The starting design is a 75-residue minibinder against a bacterial NlpC/P60 domain-containing protein. The structures and binding effects described here may be plausible, but all are computed and none is measured.

Target sequence: MKPSDGYWAHRYIGRPWIAGARGPESFDCWGLFLWVQRKYFGRELPLIPVDALDLRVVLKTFTEHPERKRWQRVPTPKHGDAVLMRQSRYPVHVGVWLDIDGGGVLHCAQAIGVVFQDLWALDRHGWRVEGFYAFRGEPCQPAMTVS

Starting design: MSQEEFYEAFRKLVEELEVYRVDVEKHRVRKPGEGIVLSRIIIRLFDFNGELLAELVYDVESEEAEIRIIRYRPR

Computed backbone of the complex, before any changes:
């Protein structure tokens, strides 16, 4: 099974959600996103210390962090794009769009764990998609500071 | 059964069965003095071909769950 085809996602289904977890045995939403981007898309992203339970910190990170500039909002997702989602007023959740079986989002939700859901399933779950973002930065970038 | 125990049962089924897609449906109701609260959680597990493997239904107020295995396909 080739990394580029997306069917590797099957290996992760059901892995538990644990706050702050960065894989491979457990994840939170950001942890899964970082893991997948690095391992399957060659994108080395900075470790951003995000408390998934603090909406103010999450919102500030998405709007103010320099990493945001490496992603371009797009109207239609493609394989490997970021998907920003919310169940409340503000975006607090992220997943990866995979072009398998008609397309869907691989993400790790509290209480549920790692799942793959198409847009219809996400809506029924209570997730509202806030936007799709394509990576436009270099696959690797030099660290200017520690961690 | 608590809500946490319901999710644990769900996770055990995902570990045991060949689950590829998960449909989670949450129902909410308005309760006086509490606003809009969760009333029911329905989880449906599908295999790679889109066939239903199991359905789990949780009633939040009664704390009762119904778990049905429709098609046993171990991982």
């Amino acid at each position: 099974m080739k990394p580029s085809d997306g069917y590797w996602a099957h290996r992760y289904i059901g892995r538990p959600w644990i706050a702050g977890a960065r894989g491979p045995e457990s994840f939170d939403c950001w942890g899964l996103f970082l893991w997948v981007q690095r391992k399957y898309f060659g994108r080395e992203l900075p470790l951003i210390p995000v408390d998934a339970l603090d909406l103010r910190v999450v919102l500030k990170t998405f709007t103010e962090h320099p990493e945001r500039k490496r992603w371009q909002r797009v109207p239609t997702p493609k394989h490997g794009d970021a998907v920003l989602m919310r169940q409340s007023r503000y975006p607090v959740h992220v997943g990866v769009w995979l072009d398998i079986d008609g397309g869907g989002v691989l993400h790790c939700a509290q209480a549920i764990g790692v799942v793959f859901q198409d847009l219809w399933a996400l809506d029924r779950h209570g997730w509202r998609v806030e936007g799709f973002y394509a990576f436009r930065g270099e696959p690797c970038q030099p660290a200017m500071t520690v961690s | 059964m608590s809500q946490e125990e319901f999710y644990e049962a769900f996770r055990k089924l995902v570990e045991e069965l060949e689950v590829y897609r998960v449909d989670v449906e949450k129902h909410r109701v308005r309760k006086p003095g509490e606003g809009i609260v969760l009333s029911r959680i329905i989880i449906r597990l599908f295999d790679f071909n889109g066939e239903l493997l199991a359905e789990l239904v949780y009633d939040v107020e009664s704390e009762e769950a119904e778990i049905r295995i429709i098609r046993y396909r171990p991982r």

The binder's first helix rests Y7, F10 and V14 on a nonpolar patch formed by target A111, I112 and I13, while its R11 hydrogen-bonds to the backbone of target A111. Its first strand, from Y20 to E25, runs past target D101, F116, R124 and H125. On a binder loop, F48 leans against target Y7 and H10. Each round is compared with the parent, the best design up to that point.

## Round 1: R21->K + F48->N

R21->K + F48->N leaves predicted affinity about level. Binder R21 hydrogen-bonds to the target D101 backbone, lies against F116 and forms a salt bridge with D118, whereas lysine only grazes the latter two. Binder N48 loses the contacts with target Y7 and H10. The contacts do not explain why these losses cost so little. The start remains the parent.

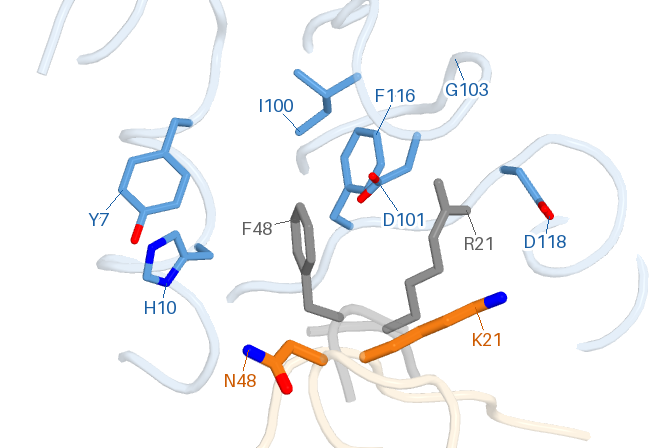
R21->K + F48->N near target Y7, H10, D101, F116 and D118, with old side chains gray, new ones orange and target residues blue. Here and below, any dashes link polar atoms that lie close in one sampled model; the text counts only contacts that most of the models share.

## Round 2: V19->L + R21->Y

With V19->L + R21->Y, predicted affinity falls sharply. Binder V19, in a loop, only brushes target I13, while tyrosine at 21 lacks the charge that pairs with target D118. The variant has no reliable pose, and neither substitution can be singled out.

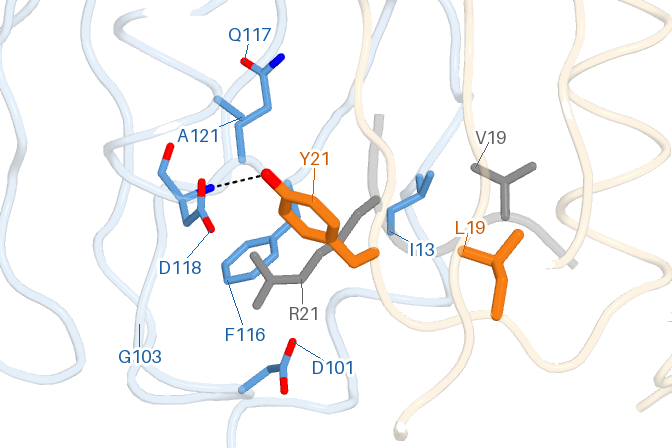
V19->L + R21->Y beside target I13, D101, F116 and D118.

## Round 3: F10->I + F48->Q

F10->I + F48->Q is predicted to bind far worse. The binder gives up one ring on target I112 and another on target Y7 and H10. Lost nonpolar packing is a plausible cause, though the variant's placement is uncertain.

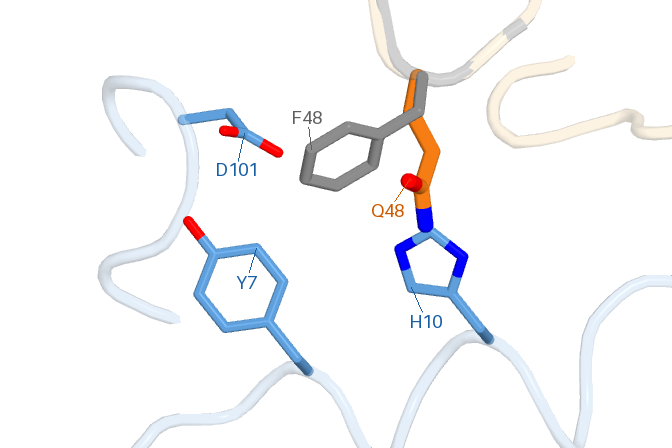
F48->Q overlaid on the parent's pose, near target Y7 and H10.

## Round 4: D23->M + F48->Y

The predicted effect of D23->M + F48->Y is strongly negative, and no dependable complex emerges. Methionine cannot replace the salt bridge from binder D23 to target R124. That seems a larger disturbance than adding a hydroxyl to the ring at 48.

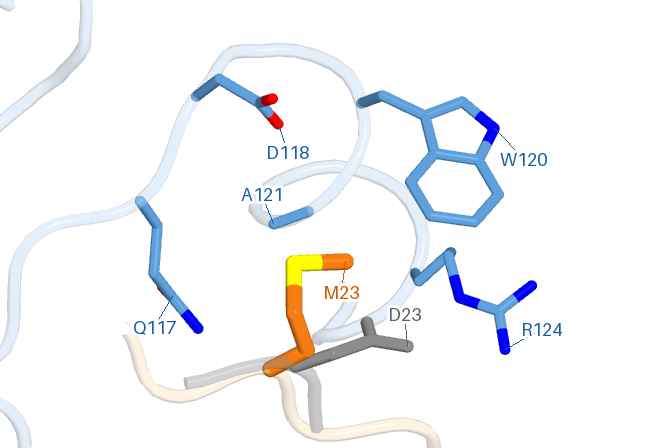
D23->M overlaid on the parent's pose, near target A121 and R124.

## Round 5: Y20->F + E25->Q

Y20->F + E25->Q is predicted to boost binding greatly. Binder F20 keeps the same target neighbours, H10, I100, D101 and F116, so shedding the hydroxyl may simply suit a partly nonpolar site. Binder Q25 loses the salt bridge to target R124, but binder R44 also no longer sits near that like charge. Either substitution could be responsible, and both are carried forward.

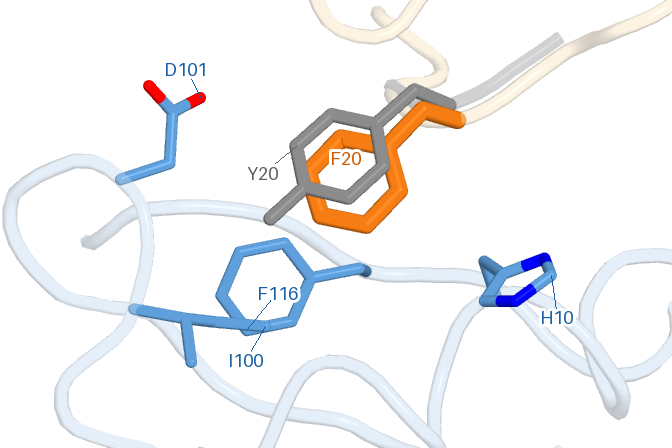
Y20->F among target H10, I100, D101 and F116.

## Round 6: V19->F + R21->K

Predicted affinity decreases steeply with V19->F + R21->K. Binder F19 reaches target G14 as well as I13. In this parent, R21 forms its salt bridge with target D101; lysine keeps that but loses the hydrogen bond to its backbone. Binder V14 also leaves target I13, and binder F20 trades target H10 for I13, suggesting that the added bulk displaces its neighbours.

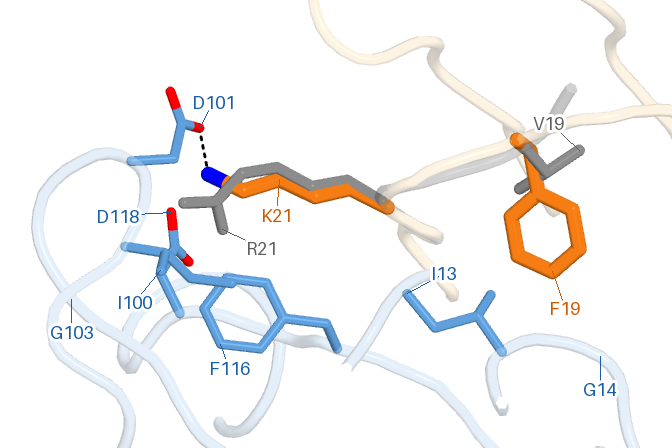
V19->F + R21->K beside target I13, G14, D101 and F116.

## Round 7: F10->V + F48->V

F10->V + F48->V is predicted to diminish binding severely. The binder cannot be placed with confidence, perhaps because valines are too short to reach target I112 and Y7 as the two rings do.

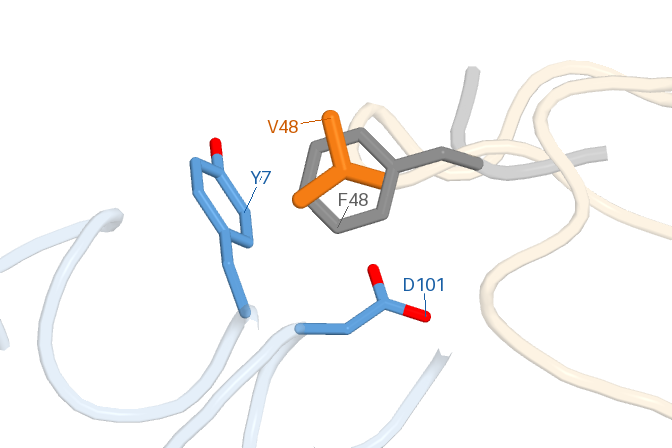
F48->V near target Y7 and D101.

## Round 8: V19->I + F20->E

For V19->I + F20->E, predicted affinity falls a long way, with no trustworthy pose. Isoleucine is a modest change beside target I13. Glutamate is the likelier problem, since it would put a negative charge against target I100 and F116 and next to the acidic D101.

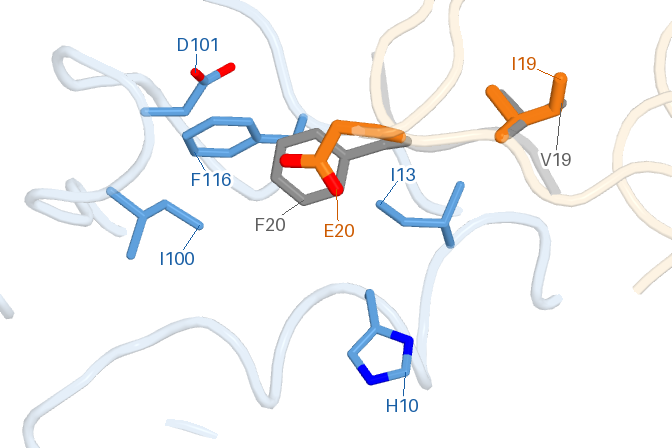
V19->I + F20->E overlaid on the parent's pose, near target I13, I100, D101 and F116.

## Round 9: K26->R + F48->Y

The predicted effect of K26->R + F48->Y is roughly neutral. Binder strand position 26 only skims target R124 and H125 either way. Binder Y48 trades contact with target Y7 for packing and a hydrogen bond with H10. This tolerance points to D23->M as the likelier cause in round 4, although the parents differ. Neither substitution is kept.

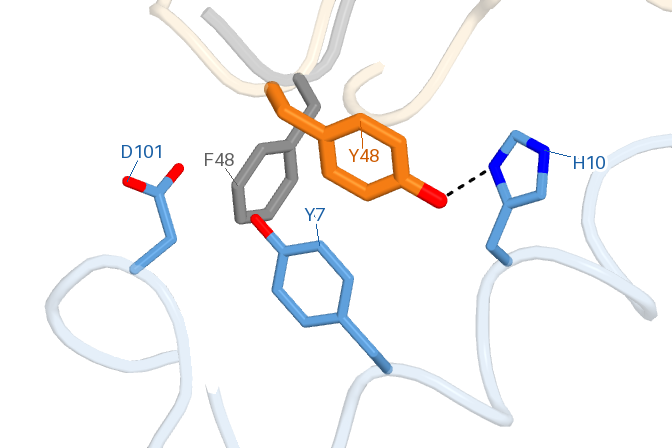
F48->Y beside target Y7, H10 and D101.

## Round 10: F20->Y + D23->L

F20->Y + D23->L is predicted to bind much worse. The hydroxyl returns to binder position 20, and leucine removes the charge that pairs with target R124. Both may contribute, but the new contacts are unresolved.

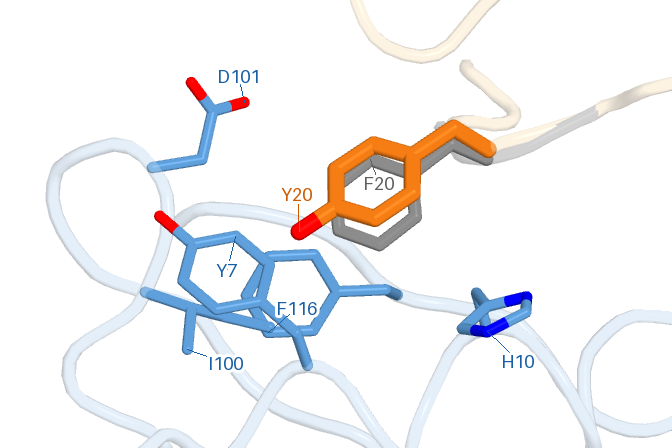
F20->Y overlaid on the parent's pose, among target H10, I100, D101 and F116.

## Round 11: F20->Y + F48->E

With F20->Y + F48->E, predicted affinity decreases markedly. Besides restoring the hydroxyl at 20, the variant replaces the ring on target Y7 with a carboxylate, probably a poor partner for an aromatic surface. No convincing pose results.

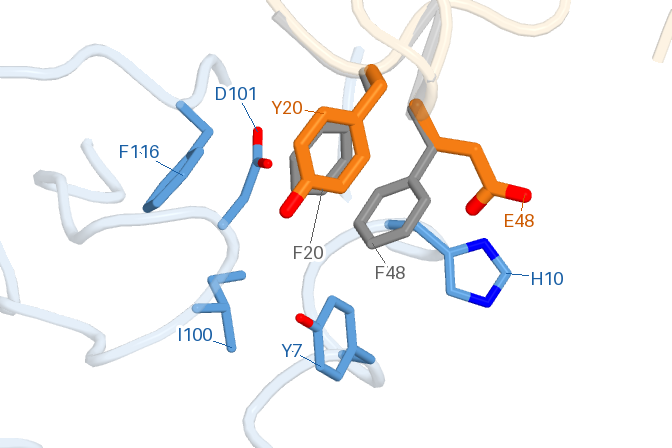
F20->Y + F48->E overlaid on the parent's pose, near target Y7, H10 and F116.

## Round 12: R21->L + V22->Q

R21->L + V22->Q has a strongly negative predicted effect and leaves the binder's position in doubt. Leucine cannot make arginine's polar contacts with target D101. Binder V22 packs against target V115 and hydrogen-bonds through its backbone to Q117; glutamine, polar and less inclined to form a strand, may disturb both.

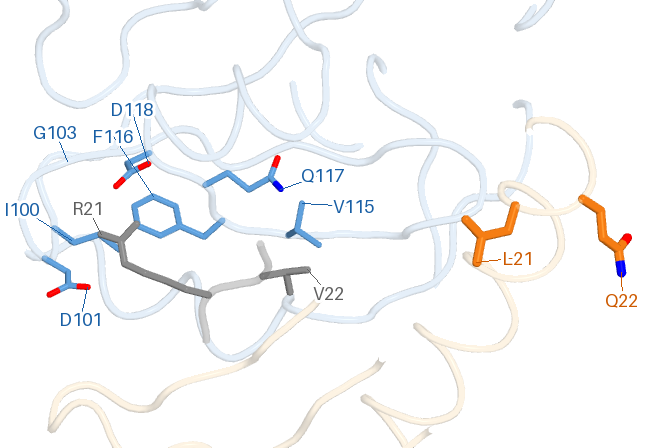
R21->L + V22->Q overlaid on the parent's pose, near target D101, V115 and Q117.

## Round 13: V24->E + F48->D

Predicted affinity falls heavily with V24->E + F48->D. Binder V24 lies against target H125, and their backbones share a hydrogen bond. Acids here and opposite target Y7 would be costly to shield from water, which may be why no reliable complex is found.

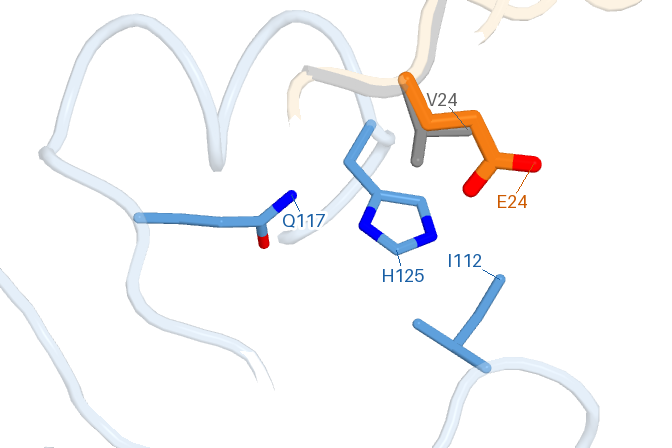
V24->E overlaid on the parent's pose, near target I112, Q117 and H125.

## Round 14: R21->A + D23->E

R21->A + D23->E is predicted to diminish binding greatly. Alanine removes the side chain that engages target D101 and F116, while glutamate keeps the charge facing target R124 but lengthens its reach. The pose is uncertain, and whether glutamate alone is tolerated remains open.

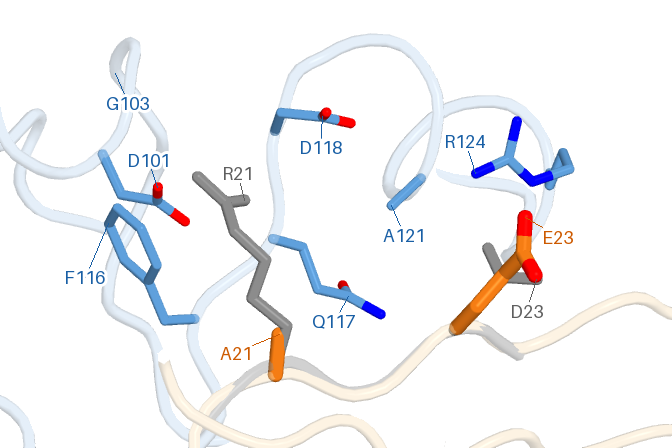
R21->A + D23->E overlaid on the parent's pose, near target D101, F116 and R124.

## Round 15: R21->A + R75->W

The variant R21->A + R75->W is predicted to bind far worse and has no settled placement. The binder's terminal R75 hardly reaches target H10 and I13, so suspicion falls on the loss of R21, though a bulky tryptophan could also interfere.

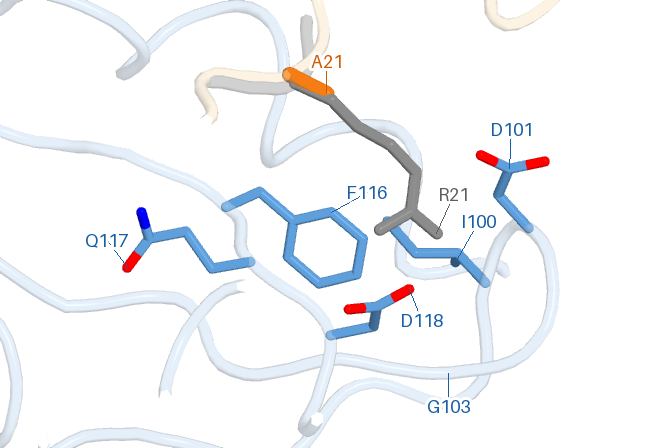
R21->A overlaid on the parent's pose, near target D101, G103 and F116.

## Round 16: F10->L + Q25->R

F10->L + Q25->R brings a large decrease in predicted affinity. Leucine offers target I112 less surface than the ring does, and arginine at 25 may be repelled by target R124. The modelled complex is too uncertain to confirm either idea.

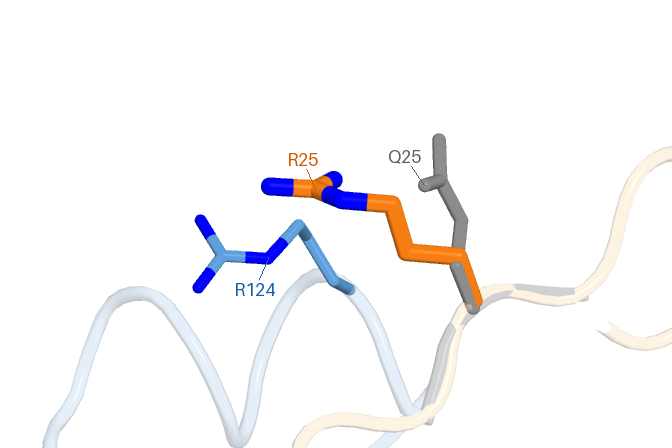
Q25->R overlaid on the parent's pose, beside target R124.

## Round 17: E15->R + F20->L

With E15->R + F20->L, predicted affinity rises. Binder helix position 15 makes no lasting target contact before or after. Binder L20 keeps target D101 and F116 but lets go of H10 and I100. Meanwhile, binder F10 gains target G14, and binder R11 gains G14 and P16. The smaller side chain or the charge reversal may let the helix settle closer. Both substitutions pass into the new parent.

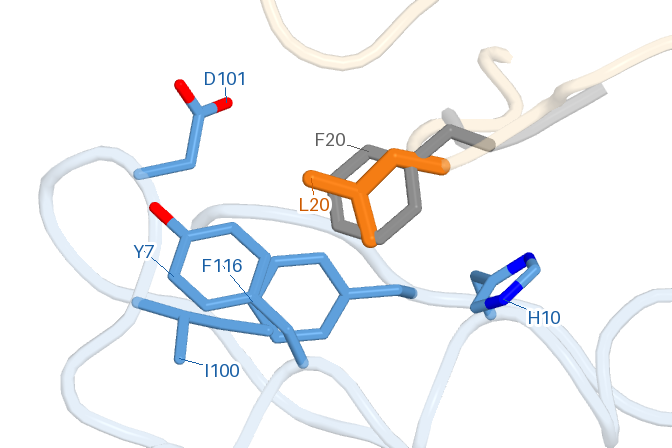
F20->L among target H10, I100, D101 and F116.

## Round 18: V22->F + V24->Q

The predicted effect of V22->F + V24->Q is strongly negative. Binder F22 keeps target V115 and reaches I112, but loses the parent's backbone hydrogen bonds to F116 and Q117. Binder Q24 exchanges its contacts with target I112 and H125 for a backbone hydrogen bond to R124. Binder Y7 also leaves target A111 and I112, so the larger residues appear to disrupt both strand pairing and helix packing.

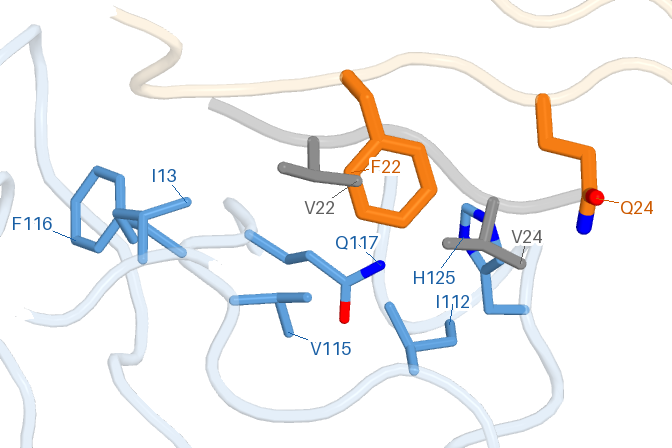
V22->F + V24->Q beside target I112, V115, F116, Q117 and H125.

## Round 19: L20->Y + V24->R

Predicted affinity falls sharply with L20->Y + V24->R, and no credible pose remains. Tyrosine would bring bulk and a hydroxyl back beside target D101 and F116. A long, charged arginine probably fits poorly where valine meets target I112 and H125.

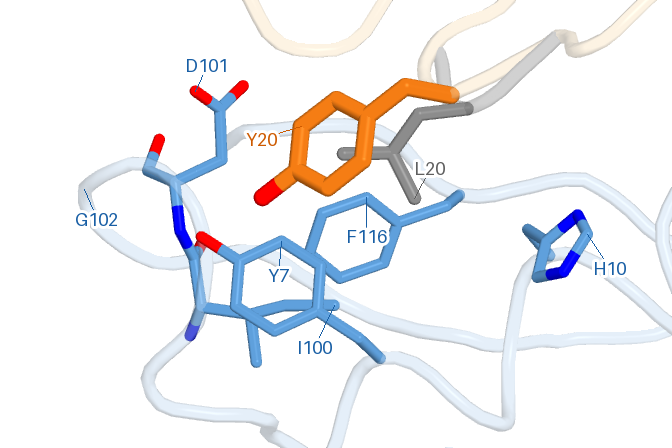
L20->Y overlaid on the parent's pose, near target I100, D101 and F116.

## The best design and what the target favors

The round 17 design ranks highest and is predicted to bind far better than the start, with a confidently modelled interface. It differs from the start by E15->R + Y20->L + E25->Q.

Final design: MSQEEFYEAFRKLVRELEVLRVDVQKHRVRKPGEGIVLSRIIIRLFDFNGELLAELVYDVESEEAEIRIIRYRPR

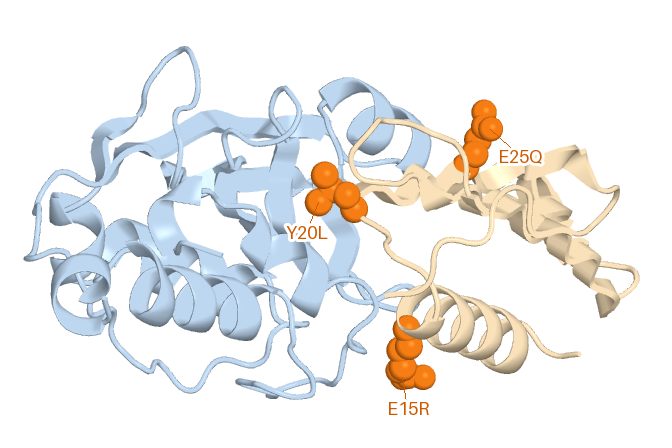
The whole final complex, with the target pale blue, the binder pale orange and the side chains that differ from the start as orange spheres.

The predictions favor a binder strand that pairs with the backbone of target F116 and H125 and alternates nonpolar and charged side chains. That means leucine or phenylalanine at 20, arginine at 21 for target D101 and the G103 backbone, compact valines at 22 and 24, and aspartate at 23 for target R124. A second acid for R124, at binder position 25, appears unnecessary.

Around the strand, they favor keeping binder Y7 and F10 on target I112, binder R11 on the target A111 backbone, and binder V14 on target I13. Phenylalanine or tyrosine at binder position 48 suits the surface at target Y7 and H10, although asparagine is tolerated in one pairing.

They disfavor tyrosine or an acid at binder position 20, uncharged residues at 21 or 23, bulky or polar residues at 22 and 24, smaller residues at 10, and acids at 48. Because every substitution comes paired with another, each of these preferences is an inference.